Side-chain changes in a minibinder designed against a dienelactone hydrolase

The target was a dienelactone hydrolase from the Pseudonocardiaceae, a family of bacteria, and the sequence used may represent a single domain of the protein. The site was a surface made mostly of loops and the chain's N-terminus, with some helical segments, and it mixed hydrophobic side chains with polar and charged ones. The binder was a helical miniprotein of 86 residues. All structures were computed, as was every judgment of whether a change strengthened, weakened or maintained binding; nothing was measured.

Target sequence: MLPHEMKFVVDVPESGTVTEHADFDLCQPDGAEGPLPAVIFVPGPITAQLPVRPRHWPMYQGYARLMAGRGVLGVVIDQPYHDVSQWPEMAESLVRIVESVRALDEVDADRIAVWAFSAGAMQIGRWLTDSPEWLRCLALTYPVLDIPYSIGPGRPVILTRVGRERPEWQATVDRFRAEAEAAGTAVRLIDVPDGQHGFDVLDPAEQSRRAVLEAADLVLRDLSPLTRFS

Starting binder sequence: MDIDKIVEDYKKEQKNVPDVMVKAFKSYLEELEEIIKDYKENPSKISKEEFIEDVEKVYFIFVFVIGLDLDDAKMILKRFLRKLKE

Structure prediction before any mutation:
Amino acid sequence: MLPHEMKFVVDVPESGTVTEHADFDLCQPDGAEGPLPAVIFVPGPITAQLPVRPRHWPMYQGYARLMAGRGVLGVVIDQPYHDVSQWPEMAESLVRIVESVRALDEVDADRIAVWAFSAGAMQIGRWLTDSPEWLRCLALTYPVLDIPYSIGPGRPVILTRVGRERPEWQATVDRFRAEAEAAGTAVRLIDVPDGQHGFDVLDPAEQSRRAVLEAADLVLRDLSPLTRFS
Amino acid sequence: MDIDKIVEDYKKEQKNVPDVMVKAFKSYLEELEEIIKDYKENPSKISKEEFIEDVEKVYFIFVFVIGLDLDDAKMILKRFLRKLKE
Repeated sequence: MLPHEMKFVVDVPESGTVTEHADFDLCQPDGAEGPLPAVIFVPGPITAQLPVRPRHWPMYQGYARLMAGRGVLGVVIDQPYHDVSQWPEMAESLVRIVESVRALDEVDADRIAVWAFSAGAMQIGRWLTDSPEWLRCLALTYPVLDIPYSIGPGRPVILTRVGRERPEWQATVDRFRAEAEAAGTAVRLIDVPDGQHGFDVLDPAEQSRRAVLEAADLVLRDLSPLTRFS
Repeated sequence: MDIDKIVEDYKKEQKNVPDVMVKAFKSYLEELEEIIKDYKENPSKISKEEFIEDVEKVYFIFVFVIGLDLDDAKMILKRFLRKLKE
């Protein structure tokens, strides 16, 4: 079964209105007024031979609608990311796409989260080093982080780690956690001990559903406009 | 079977692929080999349906995570599954 045929592990109502743009789909909450914060989902690479782009996969549409059901914009980007070797070029395109999203009247340009999956996380290294004020958090789900970066203090990262990961990819995550600790960067870890890479479609279990929902809750918290500590 | 050759072909096709991706691909090929070997040697230990599911998960990973072209992923799968008849 191919990725675009797999069900998302979370049963998400088909709420919200999707608007297609050149480089992304925007999912708006029903009845929304004024500019809203946005979560921008960054897929990993996929062969050009697959006829359905990630923006149309049940998994990414599910993530976007999950966020829309919680009152924020869900954005699934579209890049010609067909193999990992393209990651530097894709990182440059991601900056342009994020600026396009931030320019929309529907979007609160100062409250953005970026949520990257797998080798999609190879595109976000610059934001680990020098995170703009508008970027409220980074969510990384089973990331592959074999790229150059350095970590500044104070950037919240939501990290979903799978227990059935390949040792080499797990090592990139372990290195990231050690470096973040040394830099004083807050990392909120969500473990999926029985999950594999792609657990959010491959492992339809309560553990998987809870991990997705917990990550979404943490992202929403970081997008909040008001805290007693701000 | 000829896992090293498959890995070398992957490296040639994928300029600047990180070493961690190459090693992960190799480990998935080794897992596929073990799944097939175990089923061939102990066919009563798991159902045919469970075996097919395990193989399909590796195929999914080849496409979704490793990023192989569909033709390459299918060819690798067919080559390994042929071992059931040997």

In the starting model, the binder's second helix lay against target residues Arg166, Glu168 and Trp169. Its third helix ran from the target's Leu2 and Pro3 to Trp169 and His197, and the following loop and the start of the fourth helix met the target's Thr47 and Gln49. A script chose the changes, and each round was built on and compared with the running best, initially the starting design.

Round 1 tested F64Y+G67Q. In silico, the variant's affinity improved over the starting design. Phe64, in the binder's third helix, had rested against the target's Pro3 and Trp57. Tyr64 kept both contacts and added a hydrogen bond to the target's Tyr142, consistent with a hydrophobic pocket that offers a polar partner at its edge. In the adjacent binder loop, Gly67 had only grazed the target's Thr47 and His82, whereas Gln67 lay against Pro45. Elsewhere, binder Ser27 gained a hydrogen bond to target Arg166, and binder Lys15 lost its backbone hydrogen bond to target Ser85. Either change could have supplied the gain, and both were carried forward.

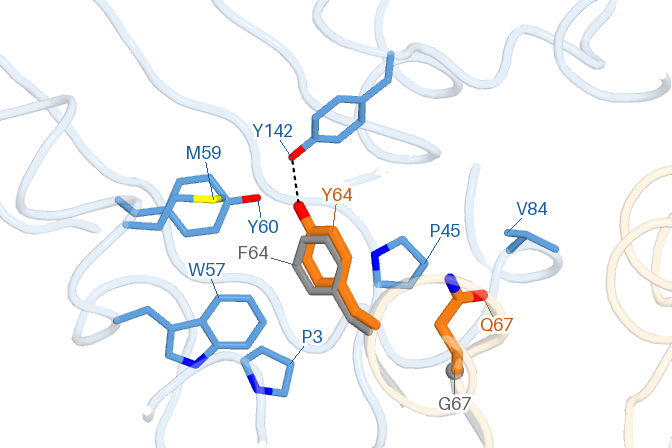
F64Y+G67Q near target residues Pro3, Pro45, Trp57 and Tyr142, with old side chains in gray, new ones in orange and target residues in blue. Dashes in these pictures mark polar contacts in a single prediction; only those that persist from model to model count as bonds in the text.

In round 2, D69F was introduced into the binder and gave a predicted affinity that was severely compromised. Asp69, in the loop before the fourth helix, had formed a hydrogen bond with the target's Thr47 and contacted Gln49. The variant could not be placed reliably on the target, so its contacts were unknown. A large nonpolar ring was plausibly a poor match for this polar spot, and Asp69 was retained.

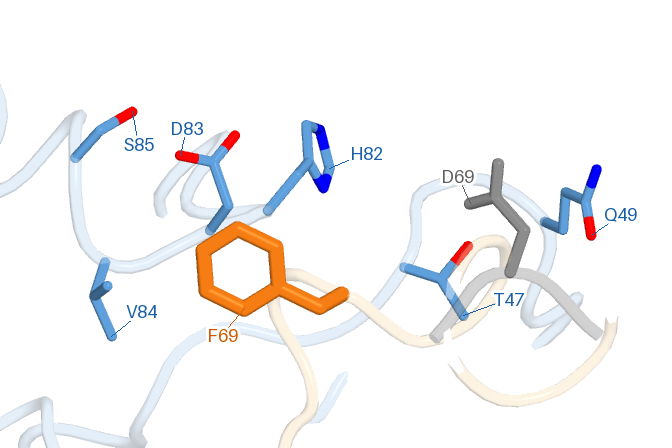
D69F laid onto the earlier design's pose, near target residues Thr47, Gln49, His82 and Asp83.

With Q14F+Q67G in round 3, the modelled association of the binder with the target seemed to deteriorate sharply. Phe14, in a binder loop, made fuller contact with the target's Asp83 than Gln14 had, although an aromatic ring offers little to a carboxylate. The return to Gly67 gave up the contact with target Pro45, and the hydrogen bond between binder Ser27 and target Arg166 also disappeared. Losing Gln67 may have been the main cost, but the paired changes could not be separated, and neither was kept.

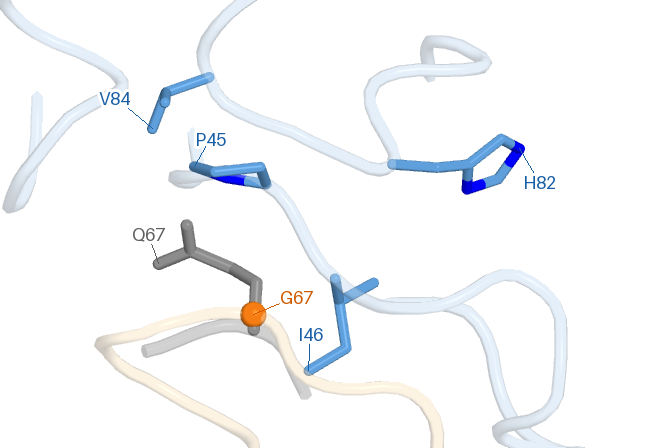
Q67G near target residues Pro45, Ile46, His82 and Val84.

Round 4 tested K15I, and the variant's computed affinity was on par with the running best. Lys15, in a binder loop, had been only in marginal contact with the target's Ser85, while Ile15 formed a backbone hydrogen bond to it. Such a bond needs no particular side chain, and regaining it brought no evident benefit. Lys15 stayed.

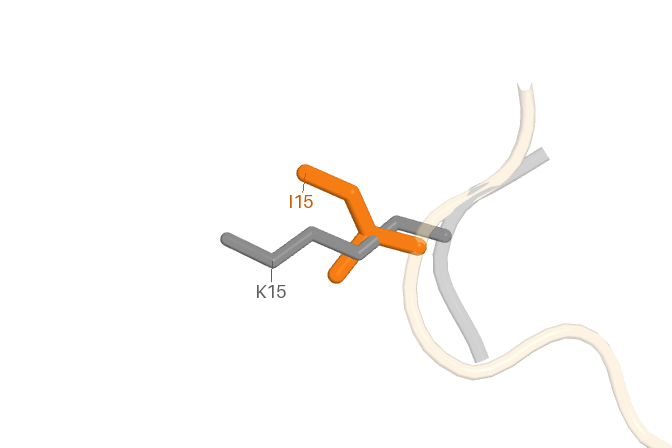
K15I, with no target residue close enough to be drawn.

Introduced in round 5, D69Y left the predicted affinity greatly reduced. The binder's Asp69 had engaged target Thr47 and Gln49, but with tyrosine in its place no dependable bound arrangement emerged. The added hydroxyl did not rescue the aromatic ring, which suggested that bulk or the loss of a short polar group mattered more than the mere ability to form hydrogen bonds. The change was discarded.

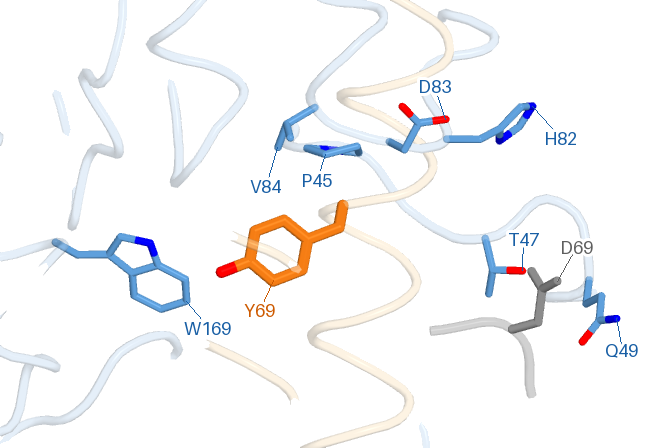
D69Y laid onto the earlier design's pose, near target residues Thr47, Gln49, His82 and Asp83.

With E56I+Q67F in round 6, the computed association appeared to weaken substantially. Glu56, in the binder's third helix, had brushed the target's Met1, and Ile56 found no stable partner. Phe67 kept the contact with target Pro45 and extended to Val84 and Ala119. Some new contacts appeared elsewhere, but binder Tyr28, Tyr59 and Phe60 lost those with target Trp169, Leu2 and Met6, respectively. The larger ring may have shifted the binder and loosened both helices, although a contribution from Ile56 could not be excluded. Neither change was adopted.

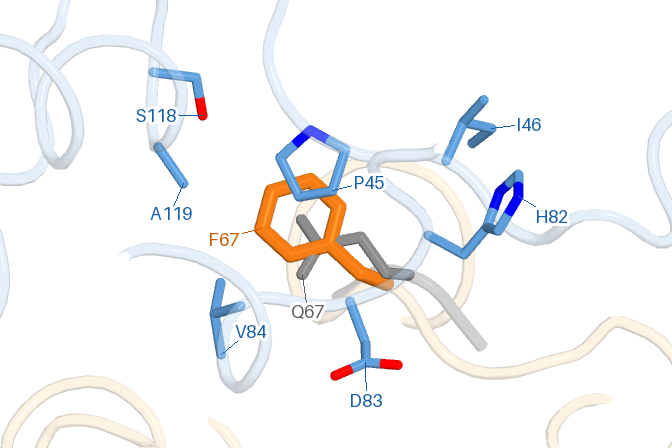
Q67F near target residues Pro45, Val84 and Ala119.

Round 7 tested Q14S, which in silico bound about as well as the running best. The binder's Gln14 had only skimmed the target's Asp83, and the shorter serine made no persistent contact. Glutamine therefore seemed to contribute little here, though this did not show whether phenylalanine had been harmless in round 3. The running best was unchanged.

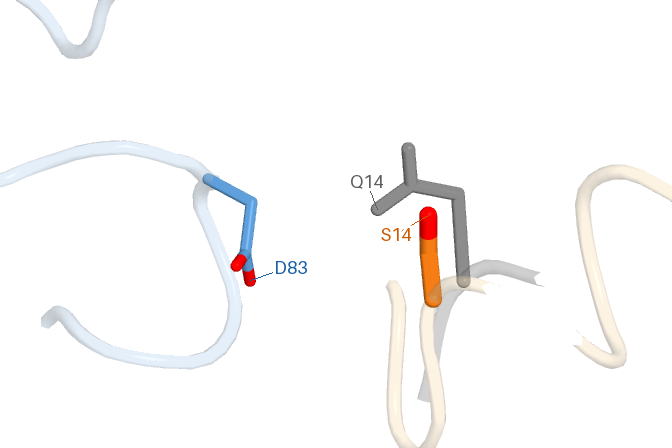
Q14S near target residue Asp83.

In round 8, E56R gave a predicted affinity that was conserved. Like the glutamate it replaced, the binder's Arg56 made only glancing contact with the target's Met1, and binder Phe60 lost its contact with target Leu2. Tolerance of a full charge reversal suggested a largely exposed position with no important electrostatic partner. Glu56 was retained.

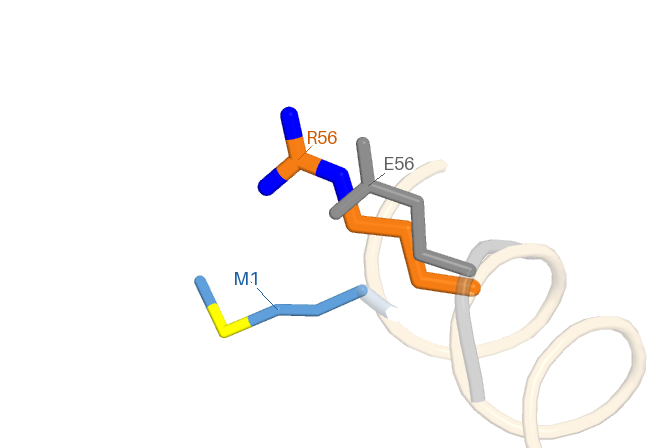
E56R near target residue Met1.

With L70H in round 9, the modelled association seemed to hold. Leu70, at the start of the binder's fourth helix, had contacted the target's Leu2, Thr47, Gln49 and Leu50 and formed a backbone hydrogen bond to Gln49. The more polar histidine kept only slight contact with Leu2 and Gln49, and binder Asp71 also lost its backbone bond to Gln49. Binder Gln67 gained a contact with target Ile46, but the contacts did not readily explain why so much could be lost at so little cost. Leu70 remained.

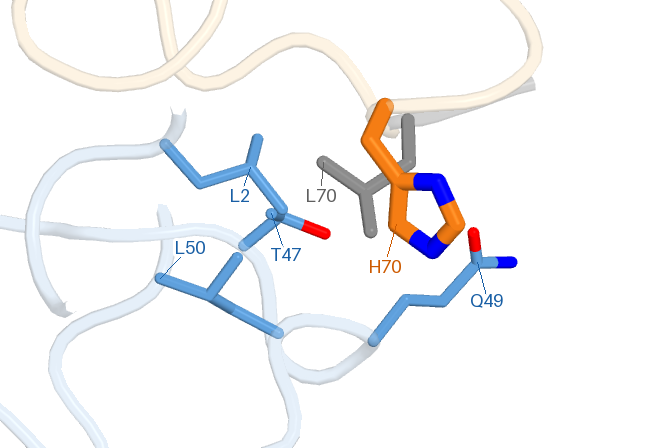
L70H near target residues Leu2, Thr47, Gln49 and Leu50.

Round 10 tested A24G, and the variant's affinity in silico matched that of the running best. Ala24, in the binder's second helix, had set its methyl group against the target's Trp169. Glycine approached Arg166, Glu168 and Trp169 only lightly, while binder Val20 gained a backbone hydrogen bond to Trp169. That bond may have offset the missing methyl group and glycine's lower helix propensity. The change was not carried forward.

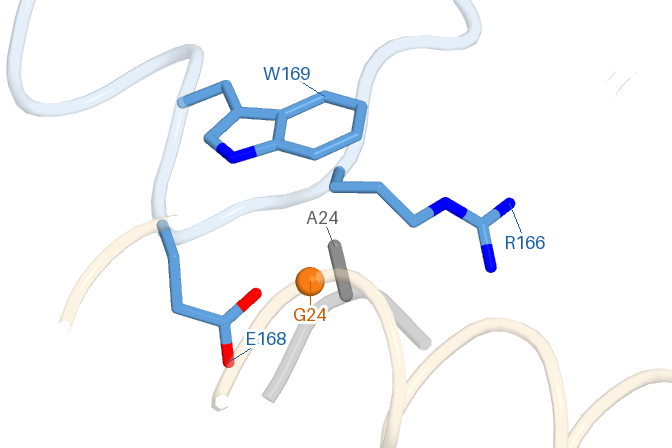
A24G near target residues Arg166, Glu168 and Trp169.

Introduced in round 11, M21F gave an affinity that was predicted to be improved. Met21, in the binder's second helix, had contacted only the target's Trp169 in the running best. Phe21 kept that contact and also reached Val84 and Val144, and binder Gln67 gained a hydrogen bond to the backbone of target Val84. The broad, rigid ring probably filled this hydrophobic recess more completely than the flexible methionine. The variant became the running best.

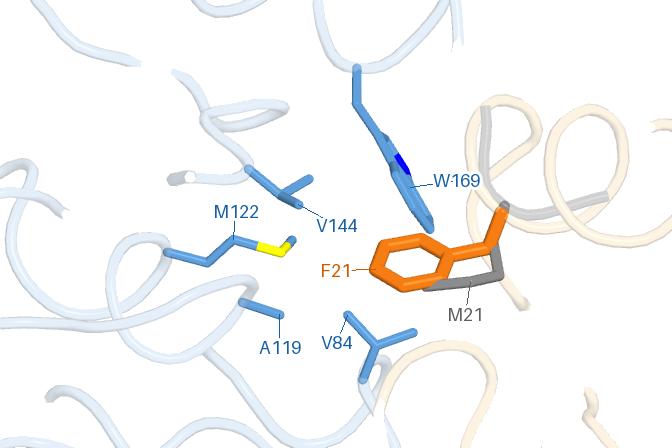
M21F near target residues Val84, Val144 and Trp169.

With E31N+D69S in round 12, the computed association appeared to be maintained. Glu31, in the binder's second helix, had formed a salt bridge with the target's Arg166, which the neutral Asn31 hardly reached. Ser69 lost the hydrogen bond to target Thr47 and stayed only loosely near Thr47 and Gln49. Meanwhile, binder Asp71 gained a hydrogen bond to target Gln49 and binder Phe21 reached target Met122. Neither lost polar interaction thus seemed indispensable, and the aromatic variants at position 69 had more likely suffered from their size. The running best stood.

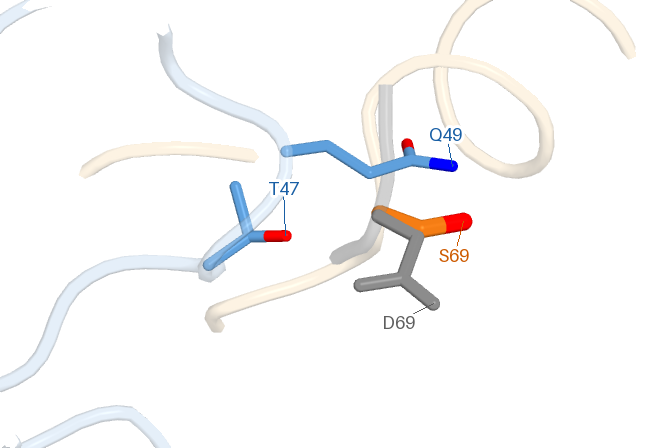
D69S near target residues Thr47 and Gln49.

Round 13 tested V65A. In silico, this variant bound more tightly than the running best. Position 65, in the binder's third helix, contacted the target's Trp169 and His197 as either valine or alanine, so the differences lay around it. Binder Tyr64 gained a contact with His197 and binder Val20 a backbone hydrogen bond to Trp169, while binder Gln67 lost its bond to the target's Val84 backbone. The smaller side chain may have let the helices settle closer to the target, and alanine also suits a helix better than the branched valine. V65A was carried forward.

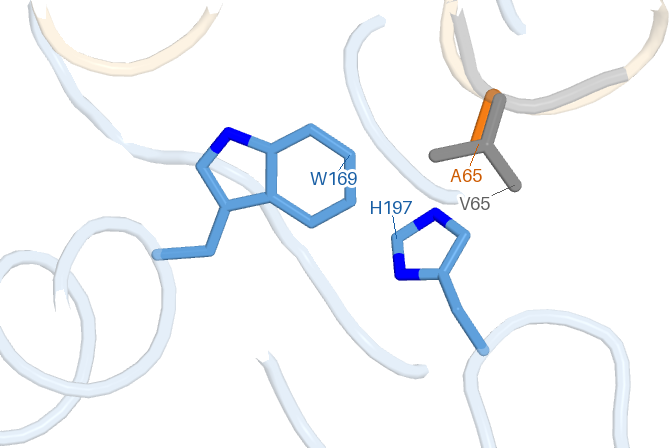
V65A near target residues Trp169 and His197.

In round 14, Y59R left the predicted affinity essentially intact. Tyr59, in the binder's third helix, had lain against the target's Leu2, whereas Arg59 only grazed Met1 and Leu2. Binder Val63 also lost contact with Leu2, but binder Glu56 gained a hydrogen bond to the backbone of target Met1. This edge of the interface appeared able to trade hydrophobic contact for polar contact. Tyr59 was kept.

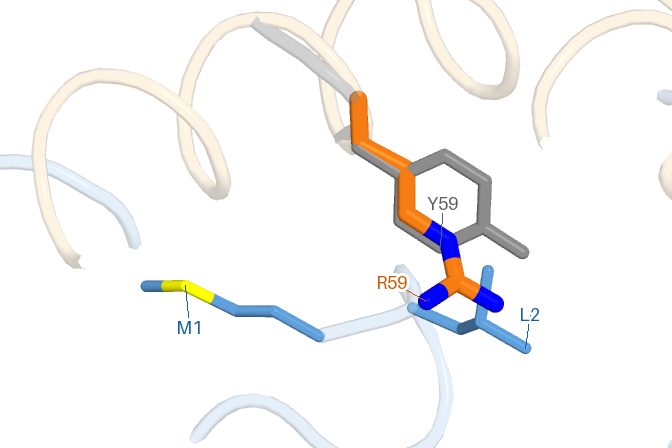
Y59R near target residues Met1 and Leu2.

With F21W in round 15, the modelled association seemed neither to strengthen nor to weaken. The binder's Trp21 retained the contacts with target Val84, Val144 and Trp169 and added Ala119 and Met122, and binder Gln67 formed a hydrogen bond to the backbone of target Pro45. The recess accepted the larger ring, but phenylalanine had apparently already captured the available benefit. Phe21 stayed.

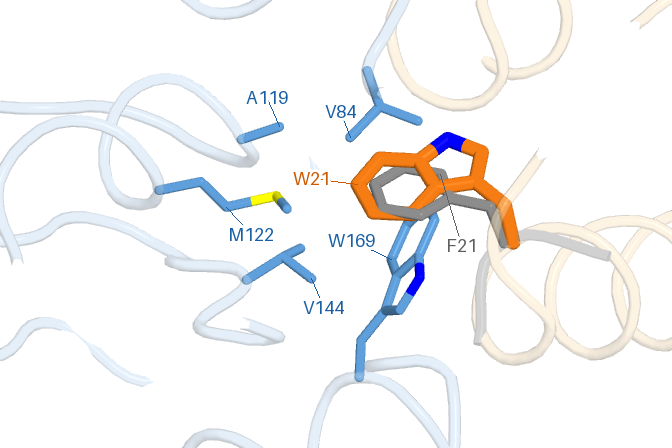
F21W near target residues Val84, Ala119, Met122, Val144 and Trp169.

Round 16 tested Y28F+A65L, and the variant's computed affinity fell far below that of the running best. Tyr28, in the binder's second helix, had contacted the target's Arg166 and Trp169, but Phe28 kept only Arg166. Leu65 still met target Trp169 and His197, yet binder Ala24, Phe60 and Ile61 lost their contacts with target Arg166, Val201 and His197, respectively. Leucine may have wedged the surfaces apart, in keeping with the predicted advantage of alanine over valine, but removal of the tyrosine hydroxyl was not tested alone. Both changes were dropped.

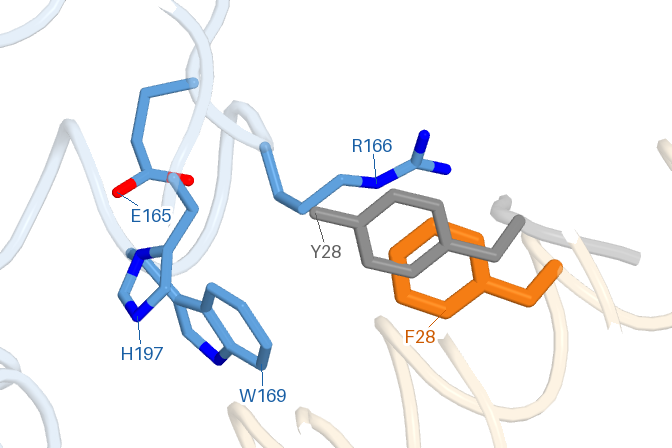
Y28F near target residues Glu165, Arg166, Trp169 and His197.

Introduced together in round 17, A24S+D69A gave a predicted affinity that was heavily compromised. The binder's Ala24 had contacted target Arg166 and Trp169, and its Asp69 had engaged target Thr47 and Gln49. The variant's position on the target was too uncertain for new contacts to be read. Serine at 24 may have pressed a hydroxyl into a tight space, or position 69 may need polarity as well as small size, since serine had been tolerated there. The cause remained unresolved, and neither change was kept.

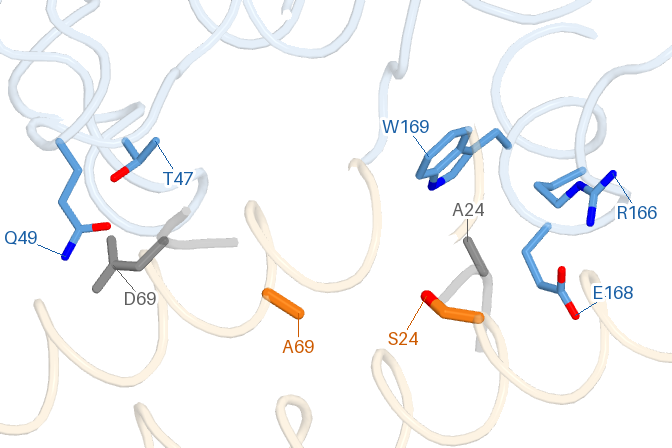
A24S+D69A laid onto the earlier design's pose, near target residues Thr47, Gln49, Arg166, Glu168 and Trp169.

The best design overall was that of round 13, which carried M21F+F64Y+V65A+G67Q. It was predicted to bind far better than the starting design, and its interface was modelled with confidence.

Final binder sequence: MDIDKIVEDYKKEQKNVPDVFVKAFKSYLEELEEIIKDYKENPSKISKEEFIEDVEKVYFIFVYAIQLDLDDAKMILKRFLRKLKE

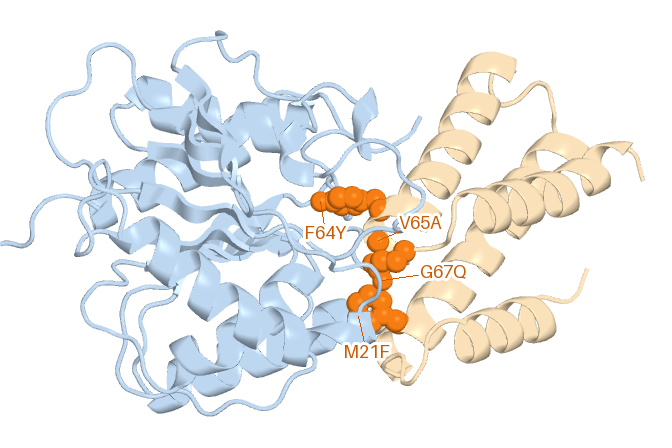
The whole final complex, with the target in pale blue, the binder in pale orange and the side chains that differ from the start as orange spheres.

Taken together, the predictions favored a binder that closely surrounded the target's Trp169, with an aromatic ring at binder position 21 reaching target Val84 and Val144, alanine at 65 and a very small residue at 24. Tyr64 and Gln67 were favored as a pair, the former bonding to target Tyr142 and the latter resting on target Pro45. Binder Phe60 and Val63 covered the hydrophobic patch around target Leu2 and Pro3, although neither was varied. Position 69 seemed to call for a short polar side chain, whereas binder positions 14, 15, 31, 56, 59 and 70 each accepted a substitution with little predicted effect.

The predictions argued most directly against aromatic residues at binder position 69. Leucine at 65, glycine or phenylalanine at 67, serine at 24 and alanine at 69 were also suspect, but each was seen only alongside another change. Additional contacts did not by themselves mean better predicted binding, and the models favored matching each side chain's size to the space the target offered.